# Side-chain changes in a minibinder against a DUF2750 domain

The target is a DUF2750 domain-containing protein from Gammaproteobacteria.

Target sequence: MSITSKTDEEIIAIAQPMIDAVVNASNRQDWAAFCAYQTDEEAQDPNNKEHVLKLWQENEFFTSLSLDREILAVLRNNEVAQIVWKQTSDVVPGERLARYFIKEIDQQIKEIGFLIN

Starting binder sequence: RPEIFFRYDPELMKNIMDDDNLKELGRIMIKAFGDKDSEDERIVAELFYDDGESSYSIEVYRDENGELDYEIYDLNQ

Folding the sequences together gives this model.
Amino acid sequence: MSITSKTDEEIIAIAQPMIDAVVNASNRQDWAAFCAYQTDEEAQDPNNKEHVLKLWQENEFFTSLSLDREILAVLRNNEVAQIVWKQTSDVVPGERLARYFIKEIDQQIKEIGFLIN
Amino acid sequence: RPEIFFRYDPELMKNIMDDDNLKELGRIMIKAFGDKDSEDERIVAELFYDDGESSYSIEVYRDENGELDYEIYDLNQ
């Protein structure tokens, strides 16, 4: 059964600990923890790792992410659930749209995207 | 400019480019952030996506009837 058949509340309950983990990993600049929910293909792609390491070096917003979040919506398409919230930084002013994408692959819930607009 | 933490998944692009999701994201952005300060007052939101080969800008706007629509621009064209 696809994750997209669950209620918003059920999807959020699954996603929140995953988002907590990836946000904490980003704040610690811990790649192993950051990629823990990604597919093996993406986690092992050196271009993906290099991109994230460069982002951590160049942009203080992404290493000071607030763990406090208000979920704005759950969107669904093509067996992917998208969790939407307003992301802030403990250091850098401003609010940004954050989106986290999850899908069930081989009976595991995996992250297939994490975007901050 | 927004940044992408994770990319290179074709399934992700389908979700991002979904017509209903883009329009709903536009509504969410208006409610959460207010109208965008832009020379084109119809534009309510701007979203970005980079799939590792190209960068895309997605403009969500109100049409002449006040309904949401969008345009997708490949920035590497």
């Amino acid at each position: 059964m696809s994750i997209t058949s669950k209620t918003d509340e059920e999807i959020i309950a699954i996603a929140q600990p995953m988002i907590d983990a990836v946000v904490n990993a980003s704040n610690r600049q811990d790649w192993a923890a950051f990629c823990a929910y990604q597919t093996d293909e993406e986690a092992q792609d050196p271009n993906n790792k290099e991109h994230v390491l460069k982002l951590w070096q160049e942009n203080e917003f992404f290493t000071s992410l607030s763990l406090d979040r208000e979920i704005l919506a759950v969107l669904r398409n093509n067996e992917v659930a998208q969790i939407v919230w307003k992301q802030t930084s403990d250091v850098v002013p401003g609010e940004r749209l954050a989106r986290y994408f999850i899908k069930e692959i081989d009976q595991q819930i995996k992250e297939i995207g994490f975007l901050i607009n | 400019r927004p940044e992408i933490f994770f990319r290179y998944d074709p399934e992700l692009m389908k979700n991002i480019m979904d017509d209903d999701n883009l329009k709903e994201l536009g509504r969410i952005m208006i409610k959460a952030f207010g109208d965008k300060d832009s020379e084109d007052e119809r534009i309510v939101a701007e979203l970005f996506y980079d799939d590792g080969e190209s960068s895309y800008s997605i403009e969500v706007y109100r049409d002449e009837n006040g309904e949401l629509d969008y345009e997708i621009y490949d920035l590497n064209q």

All structures and outcomes here are computational predictions, and none has been tested by experiment.

## Phenylalanine 6 to valine, asparagine 21 to phenylalanine, leucine 25 to valine

The starting design is the first reference. Its N-terminal loop residue Phe6 rests on the target's Ile112 and Gly113. In helix 2, Asn21 and Leu25 touch target Leu75, and Leu25 also reaches Val84 and Arg99.

The variant is predicted to weaken binding. Phe21 adds target Gln82, but both valines only graze the surface, and binder Asn15 and Asp18 lose hydrogen bonds. The shorter side chains may leave gaps.

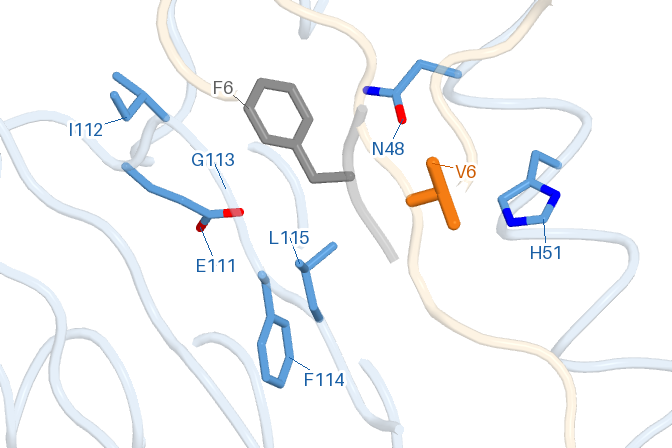
Phenylalanine 6 to valine near target Ile112 and Gly113, with the old side chain gray, the new one orange and target residues blue. Only one of the repeated predictions is pictured each time, with dashes for its possible hydrogen bonds; the text counts only contacts that most of the models share.

## Glutamate 11 to leucine, methionine 29 to leucine

Binder Glu11, in helix 1, touches the target's Asn78 and forms a salt bridge with Lys103. Met29, in helix 2, lies against target Leu97.

Predicted binding is weaker. Leu29 keeps the Leu97 contact, while Leu11 meets target Val80 and Lys103 without pairing charges. The lost bridge may contribute, though the changes are not separated.

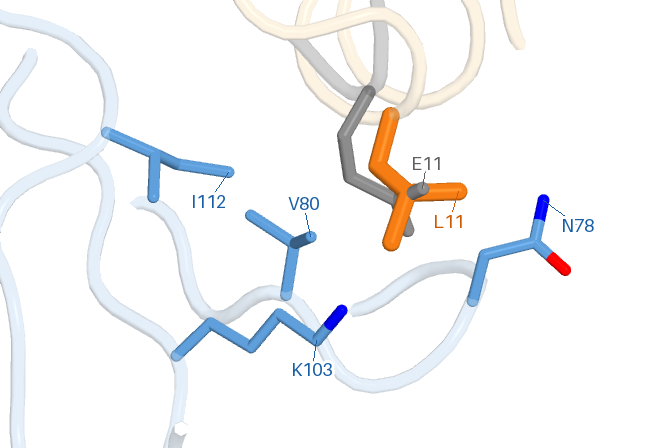
Glutamate 11 to leucine beside target Asn78, Val80 and Lys103.

## Tyrosine 8 to glutamine, glutamate 46 to proline

The binder's loop residue Tyr8 only brushes target Glu42. In strand 1, the Glu46 backbone hydrogen-bonds to target Asn117.

The modelled interaction gets stronger, and this variant becomes the reference. Gln8 contacts target Glu41 and hydrogen-bonds to Glu42, plausibly suiting this acidic patch better than an aromatic ring. Pro46 keeps the backbone bond and also packs against Asn117. Binder Leu47 gains a backbone bond to target Arg99, while Phe48 loses its bond to Asn117. Either change could be responsible.

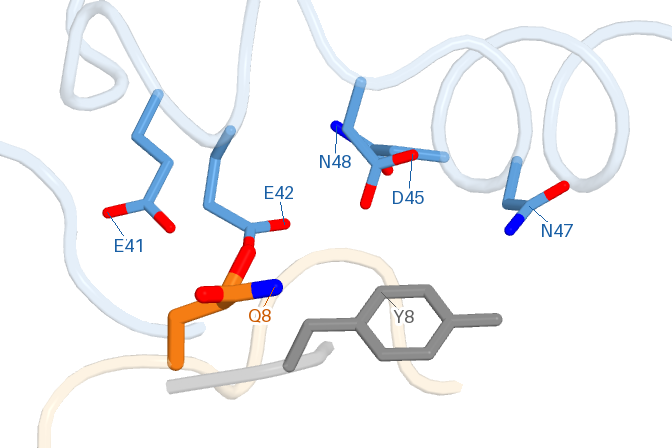
Tyrosine 8 to glutamine near target Glu41 and Glu42.

## Proline 2 to asparagine, arginine 7 to asparagine, alanine 32 to glutamate

In the binder's loop, Pro2 sits loosely by target Ile116 and Asn117, and Arg7 by Glu42 and Ile112. Ala32, in helix 2, touches target Lys86.

This variant is expected to be a much stronger binder, and all three changes enter the reference. Asn2 settles against target Arg96 and Asn117, and Asn7 hydrogen-bonds to the Ile112 backbone. Glu32 reaches target Leu72 and forms a salt bridge with Lys86. Closer loop contacts and the new charge pair may both help.

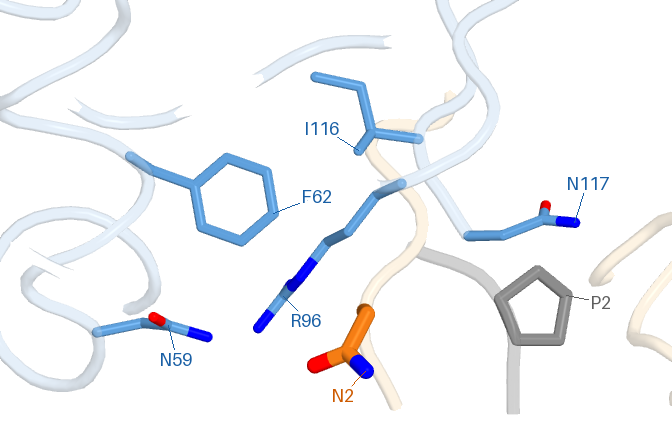
Proline 2 to asparagine near target Arg96 and Asn117, with the old binder superposed on the new pose.

## Leucine 12 to phenylalanine, glutamate 32 to isoleucine, phenylalanine 33 to tyrosine

Binder Leu12, in helix 1, covers the target's Phe101 and Gly113. Glu32 pairs with target Lys86, and Phe33 lies across Lys86, Glu95, Arg96 and Leu97.

Predicted binding is far weaker. Phe12 keeps the same partners. Ile32 takes up the patch Phe33 held, and Tyr33 hydrogen-bonds to the backbones of target Leu97 and Asn117. These bonds apparently cannot make up for the rearrangement and the missing salt bridge.

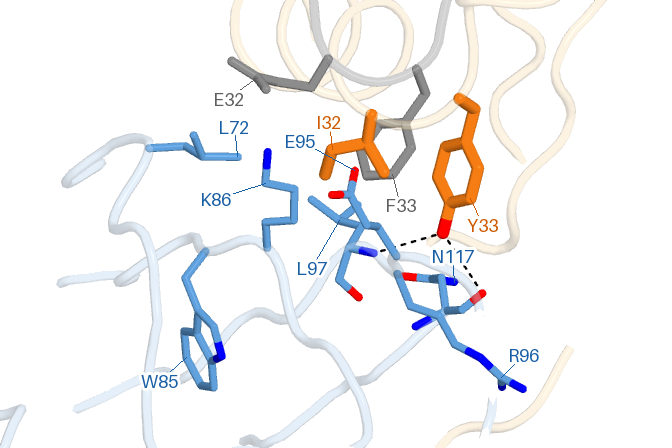
Phenylalanine 33 to tyrosine and glutamate 32 to isoleucine near target Lys86, Arg96 and Leu97.

## Proline 10 to serine, isoleucine 30 to valine, glutamate 32 to alanine

Binder Pro10 and Ile30, in helices 1 and 2, make no lasting target contact. Glu32 touches target Leu72 and bridges to Lys86.

The changes are predicted to weaken binding greatly. Ser10 and Val30 stay off the target, and Ala32 touches Lys86 without a charge to pair with it. This points to the salt bridge, although the other changes could act through the binder's fold.

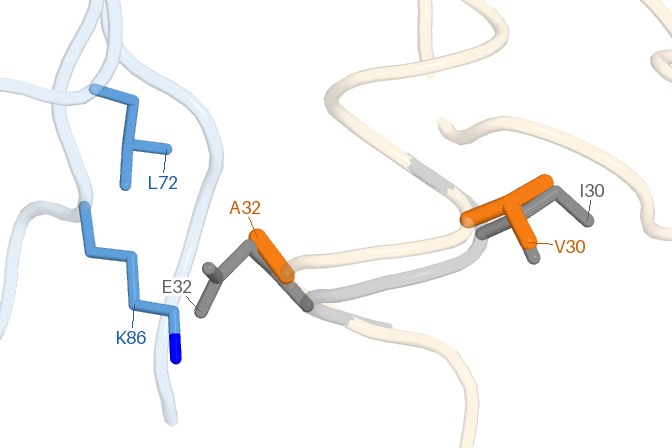
Glutamate 32 to alanine and isoleucine 30 to valine, shown with target Leu72 and Lys86.

## Phenylalanine 6 to isoleucine, glutamate 11 to histidine, leucine 12 to isoleucine

In the reference, binder Phe6 merely skims target Glu42 and Asn48. Glu11 pairs with target Lys103, and Leu12 covers Phe101 and Gly113.

Predicted binding is about the same, so the reference stays. Ile6 and His11 make only light contact, while Ile12 holds target Phe101 and reaches Ile112. The Glu11 bridge is thus dispensable here, perhaps because binder Asp9 also pairs with Lys103 in the reference.

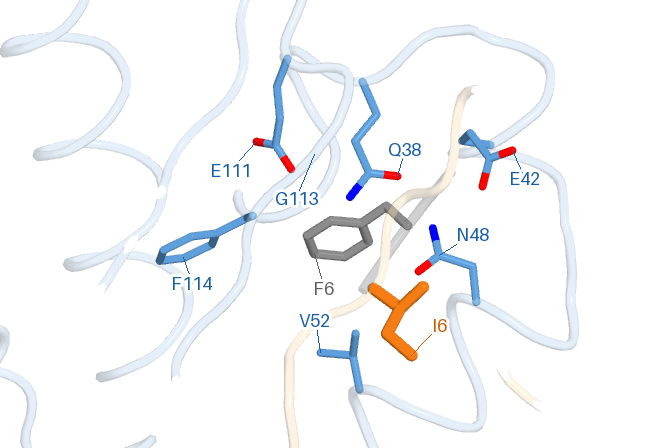
Phenylalanine 6 to isoleucine near target Glu42, Asn48 and Phe114.

## Leucine 12 to glutamate, asparagine 21 to aspartate

Binder Leu12 rests on target Phe101 and Gly113. Asn21 touches target Leu75 and hydrogen-bonds to the Arg76 backbone.

The modelled interaction gets much weaker. Glu12 has no stable partner, and Asp21 keeps Leu75 but loses the hydrogen bond. A carboxylate is probably a poor match for the nonpolar patch, and aspartate lacks asparagine's side-chain hydrogen-bond donor.

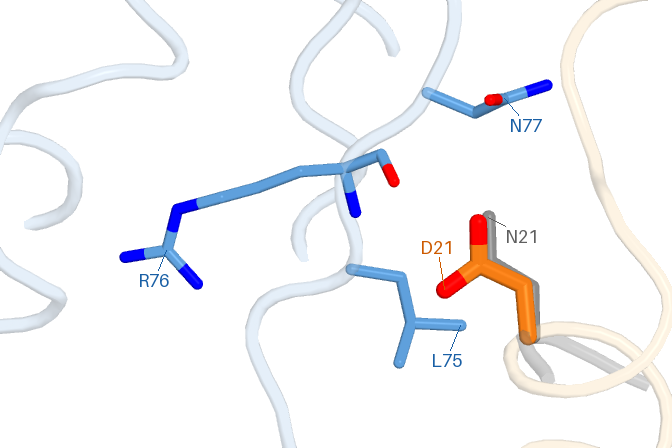
Asparagine 21 to aspartate beside target Leu75, Arg76 and Asn77.

## Glutamate 3 to arginine, phenylalanine 5 to tyrosine, aspartate 9 to proline

Binder Glu3 and Phe5 pair backbone to backbone with Ile116 and Phe114 in a target strand. Asp9, further along the loop, touches target Ile112 and bridges to Lys103.

The variant is expected to bind about as well as the reference, which is kept. Arg3 loses contact, Tyr5 moves to target His51 and Leu115, and Pro9 meets Glu42 and Ile112. The loop seems able to trade one set of contacts for another.

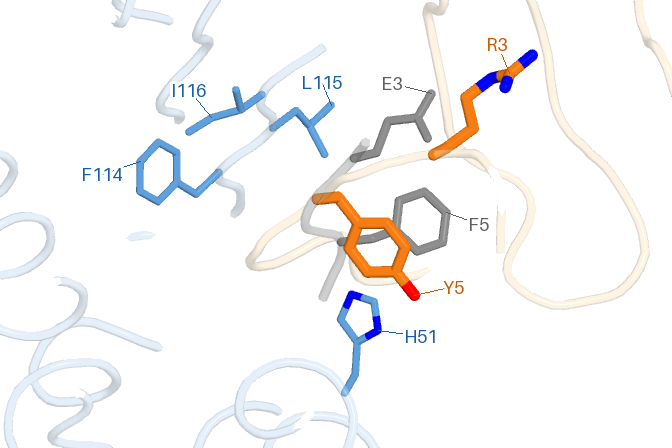
Phenylalanine 5 to tyrosine and glutamate 3 to arginine near target His51 and Ile116, with the old binder superposed on the new pose.

## Phenylalanine 5 to tyrosine, isoleucine 16 to valine, isoleucine 43 to phenylalanine

Binder Phe5 pairs with the backbone of target Phe114, and Ile16, in helix 1, touches Phe101. Ile43, in strand 1, has no consistent target contact.

Here predicted binding is much weaker. Tyr5 meets target His51, Val16 keeps Phe101, and Phe43 stays off the target. Binder Glu11 loses its salt bridge. Since Tyr5 was tolerated before, the smaller Val16 or a fold disturbed by Phe43 may matter more, but the contacts do not settle this.

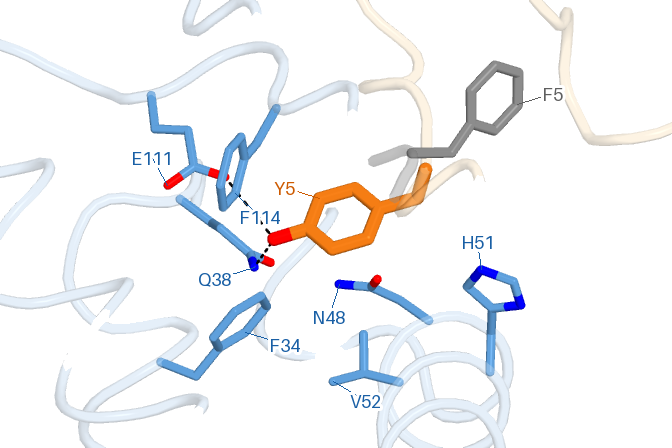
Phenylalanine 5 to tyrosine near target His51 and Phe114.

## Aspartate 18 to proline, leucine 47 to methionine

Asp18, in the loop between the binder's helices, hydrogen-bonds to target Asn77. The backbone of Leu47, in strand 1, bonds to target Arg99.

The pair is predicted to weaken binding sharply, and the binder shifts on the target. Pro18 touches Asn77 without a hydrogen bond, and Met47 only grazes target Arg99 and Leu115. Losing both polar anchors, with proline restricting the loop, could explain the movement.

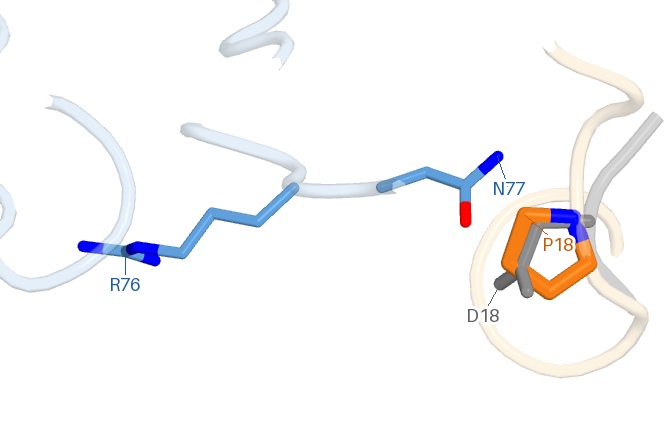
Aspartate 18 to proline beside target Arg76 and Asn77.

## Asparagine 2 to glutamate, isoleucine 16 to valine, proline 46 to valine

Binder Asn2 touches target Arg96 and Asn117, Ile16 touches Phe101, and Pro46 both packs against and bonds to Asn117.

This variant is expected to be a weaker binder. Glu2 gains a salt bridge with Arg96 and Val16 keeps Phe101, but Val46 retains only its backbone bond. Binder Asn15 and Asn21 lose hydrogen bonds to the target backbone. These scattered losses may outweigh the new charge pair.

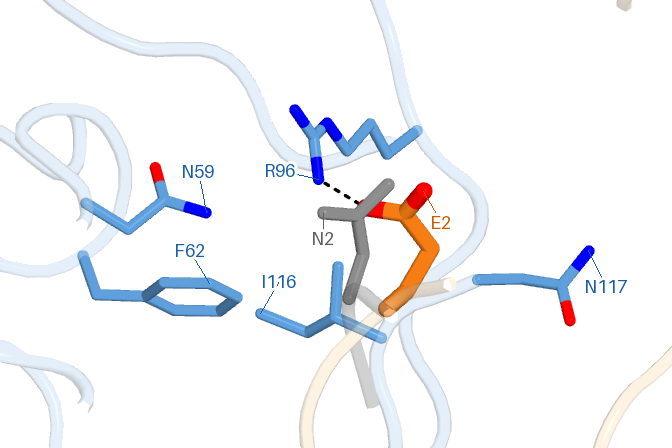
Asparagine 2 to glutamate near target Arg96, Ile116 and Asn117.

## Phenylalanine 5 to glycine, asparagine 7 to alanine, glutamate 32 to serine

Binder Phe5 and Asn7 hydrogen-bond to the backbones of target Phe114 and Ile112, respectively, and Glu32 pairs with Lys86.

The modelled interaction gets weaker. All three smaller residues make only glancing contact. Glycine may loosen the loop, alanine has no side-chain hydrogen-bonding group, and serine cannot replace the salt bridge.

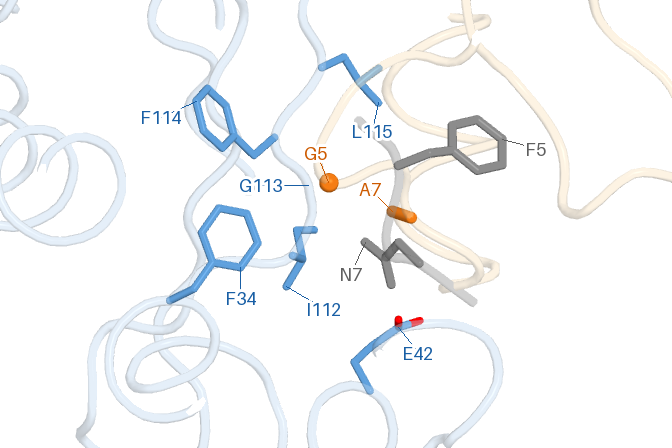
Phenylalanine 5 to glycine and asparagine 7 to alanine near target Ile112 and Phe114.

## Glutamate 11 to tryptophan, leucine 25 to methionine

Binder Glu11 touches target Asn78 and bridges to Lys103, while Leu25 sits against Val84, Leu97 and Arg99.

Predicted binding is much weaker. Trp11 touches only Lys103, and Met25 keeps leucine's partners and adds target Leu75. Binder Asn15 loses its bonds to the Leu75 and Val80 backbones. Because His11 was tolerated without the bridge, a disturbed fit around Asn15 is a likelier cause than lost charge alone.

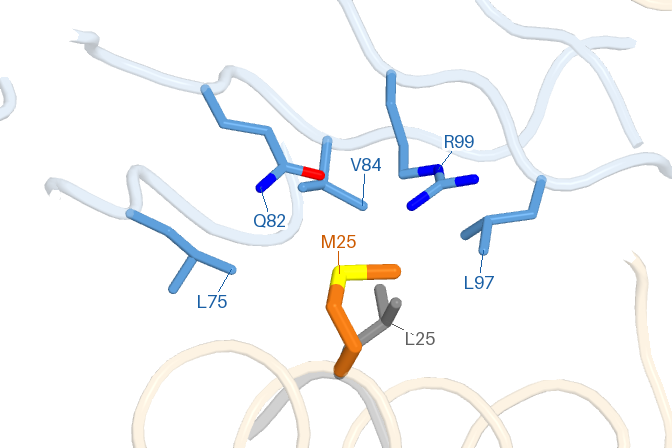
Leucine 25 to methionine among target Leu75, Val84, Leu97 and Arg99.

## Asparagine 2 to glutamate, leucine 12 to aspartate, asparagine 15 to serine

Binder Asn2 touches target Arg96 and Asn117, and Leu12 covers Phe101 and Gly113. Asn15, in helix 1, hydrogen-bonds to target Gln82 and the backbones of Leu75 and Val80.

The changes are predicted to weaken binding. Glu2 moves to target Leu55 and Phe62, close to the like-charged Glu58. Asp12 loses contact, as Glu12 did, and Ser15 meets only target Asn77 and Asn78. Serine is probably too short to sustain asparagine's network.

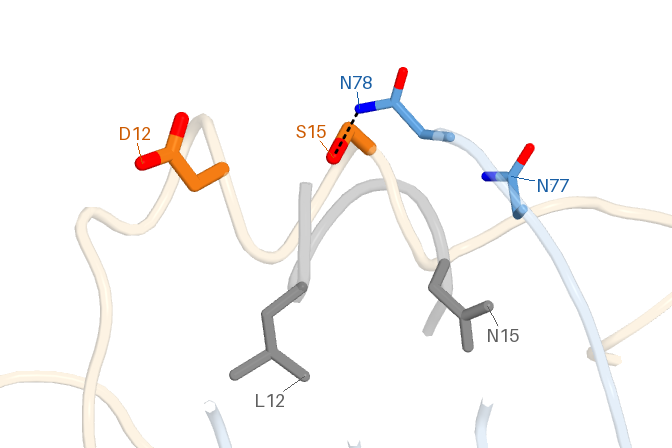
Asparagine 15 to serine and leucine 12 to aspartate with target Asn77 and Asn78, the old binder superposed on the new pose.

## Asparagine 2 to leucine, glutamine 8 to histidine, leucine 12 to arginine

Binder Asn2 lies against target Arg96 and Asn117, the Gln8 backbone bonds to Glu42, and Leu12 rests on Phe101 and Gly113.

Predicted binding is essentially unchanged, and the reference stands. Leu2 finds the nonpolar target residues Leu55 and Phe62, while His8 disengages. Arg12 contacts target Phe101 and hydrogen-bonds to the Ile112 backbone. Its long aliphatic stem may stand in for leucine as the acidic residues could not.

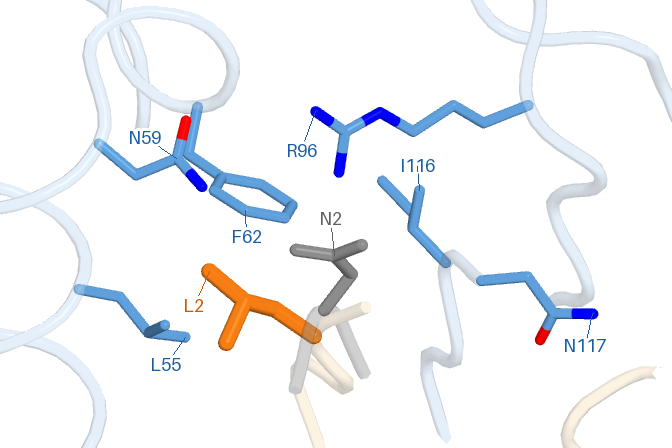
Asparagine 2 to leucine near target Leu55, Phe62 and Arg96.

## Isoleucine 4 to leucine, phenylalanine 6 to tyrosine

In the binder's loop, Ile4 nestles against target Leu55, Phe62 and Phe114, and Phe6 skims Glu42 and Asn48.

The modelled interaction stays about level, leaving the reference in place. Leu4 contacts target Phe34, Phe62, Phe114 and Ile116 and pairs with the Phe114 backbone, while Tyr6 remains peripheral. This hydrophobic site seems to accept either aliphatic shape.

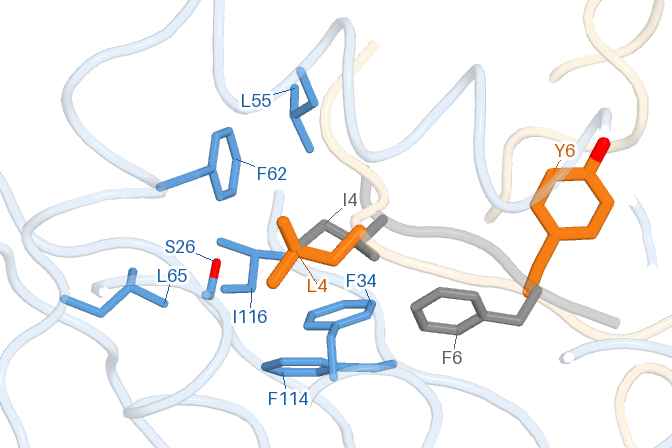
Isoleucine 4 to leucine and phenylalanine 6 to tyrosine near target Phe34, Phe62 and Phe114.

## Aspartate 18 to serine, isoleucine 28 to phenylalanine, phenylalanine 33 to valine

Binder Asp18 hydrogen-bonds to target Asn77. In helix 2, Ile28 brushes target Leu72 and Ala73, and Phe33 spans Lys86, Glu95, Arg96 and Leu97.

This variant is expected to be a far weaker binder. It cannot be placed reliably on the target, so its contacts offer no explanation. Shortening Asp18, crowding position 28 or removing the Phe33 ring could each contribute.

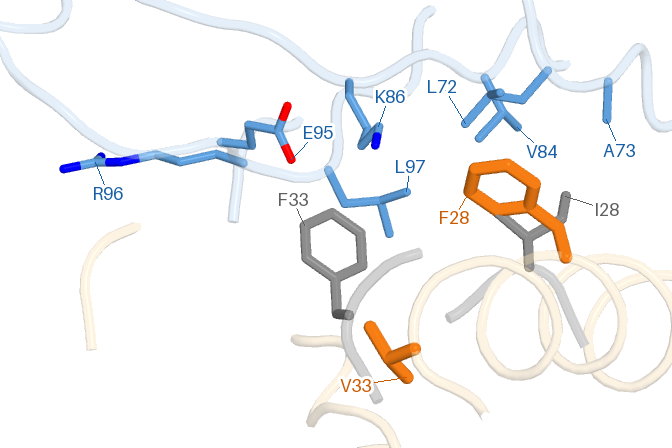
Phenylalanine 33 to valine and isoleucine 28 to phenylalanine near target Leu72, Lys86 and Leu97, with the variant superposed on the earlier design's pose.

## The final design

The best design combines tyrosine 8 to glutamine, glutamate 46 to proline, proline 2 to asparagine, arginine 7 to asparagine and alanine 32 to glutamate. Its interface is modelled with confidence, and its predicted binding is far stronger than the starting design's.

Final binder sequence: RNEIFFNQDPELMKNIMDDDNLKELGRIMIKEFGDKDSEDERIVAPLFYDDGESSYSIEVYRDENGELDYEIYDLNQ

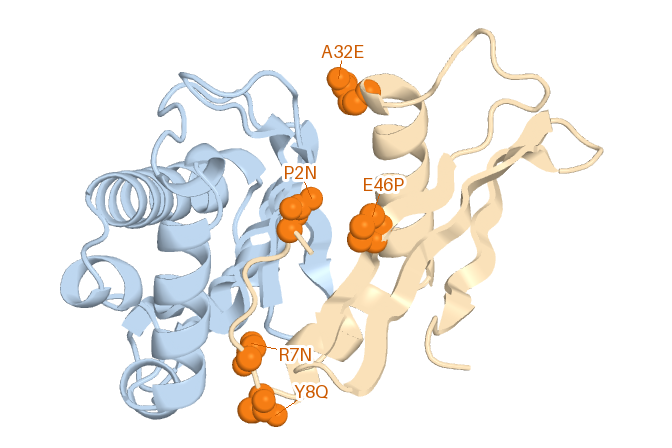
The final complex, with the target pale blue, the binder pale orange and side chains that differ from the start as orange spheres.

## What the predictions favor

Every variant carries several changes, so these preferences are inferences. In the binder's helix 2, the predictions favor glutamate at 32 opposite target Lys86, phenylalanine at 33 over Arg96 and Leu97, and leucine at 25 against Val84, Leu97 and Arg99. Binder Asn15, Asp18 and Asn21 supply hydrogen bonds to the target surface from Leu75 to Gln82. Every variant replacing one of these residues has weaker predicted binding.

Target Phe101 suits isoleucine at binder position 16 and leucine, isoleucine or arginine at 12. Binder position 4 calls for an aliphatic side chain near target Phe62 and Phe114. The surrounding loop is more forgiving: position 6 is peripheral, and the Asn7 and Gln8 hydrogen bonds can be lost without a net predicted cost.

The predictions argue against acidic residues at binder position 12, large hydrophobic residues at 11, valine at 16, proline or serine at 18, and any swap that removes the charge at 32.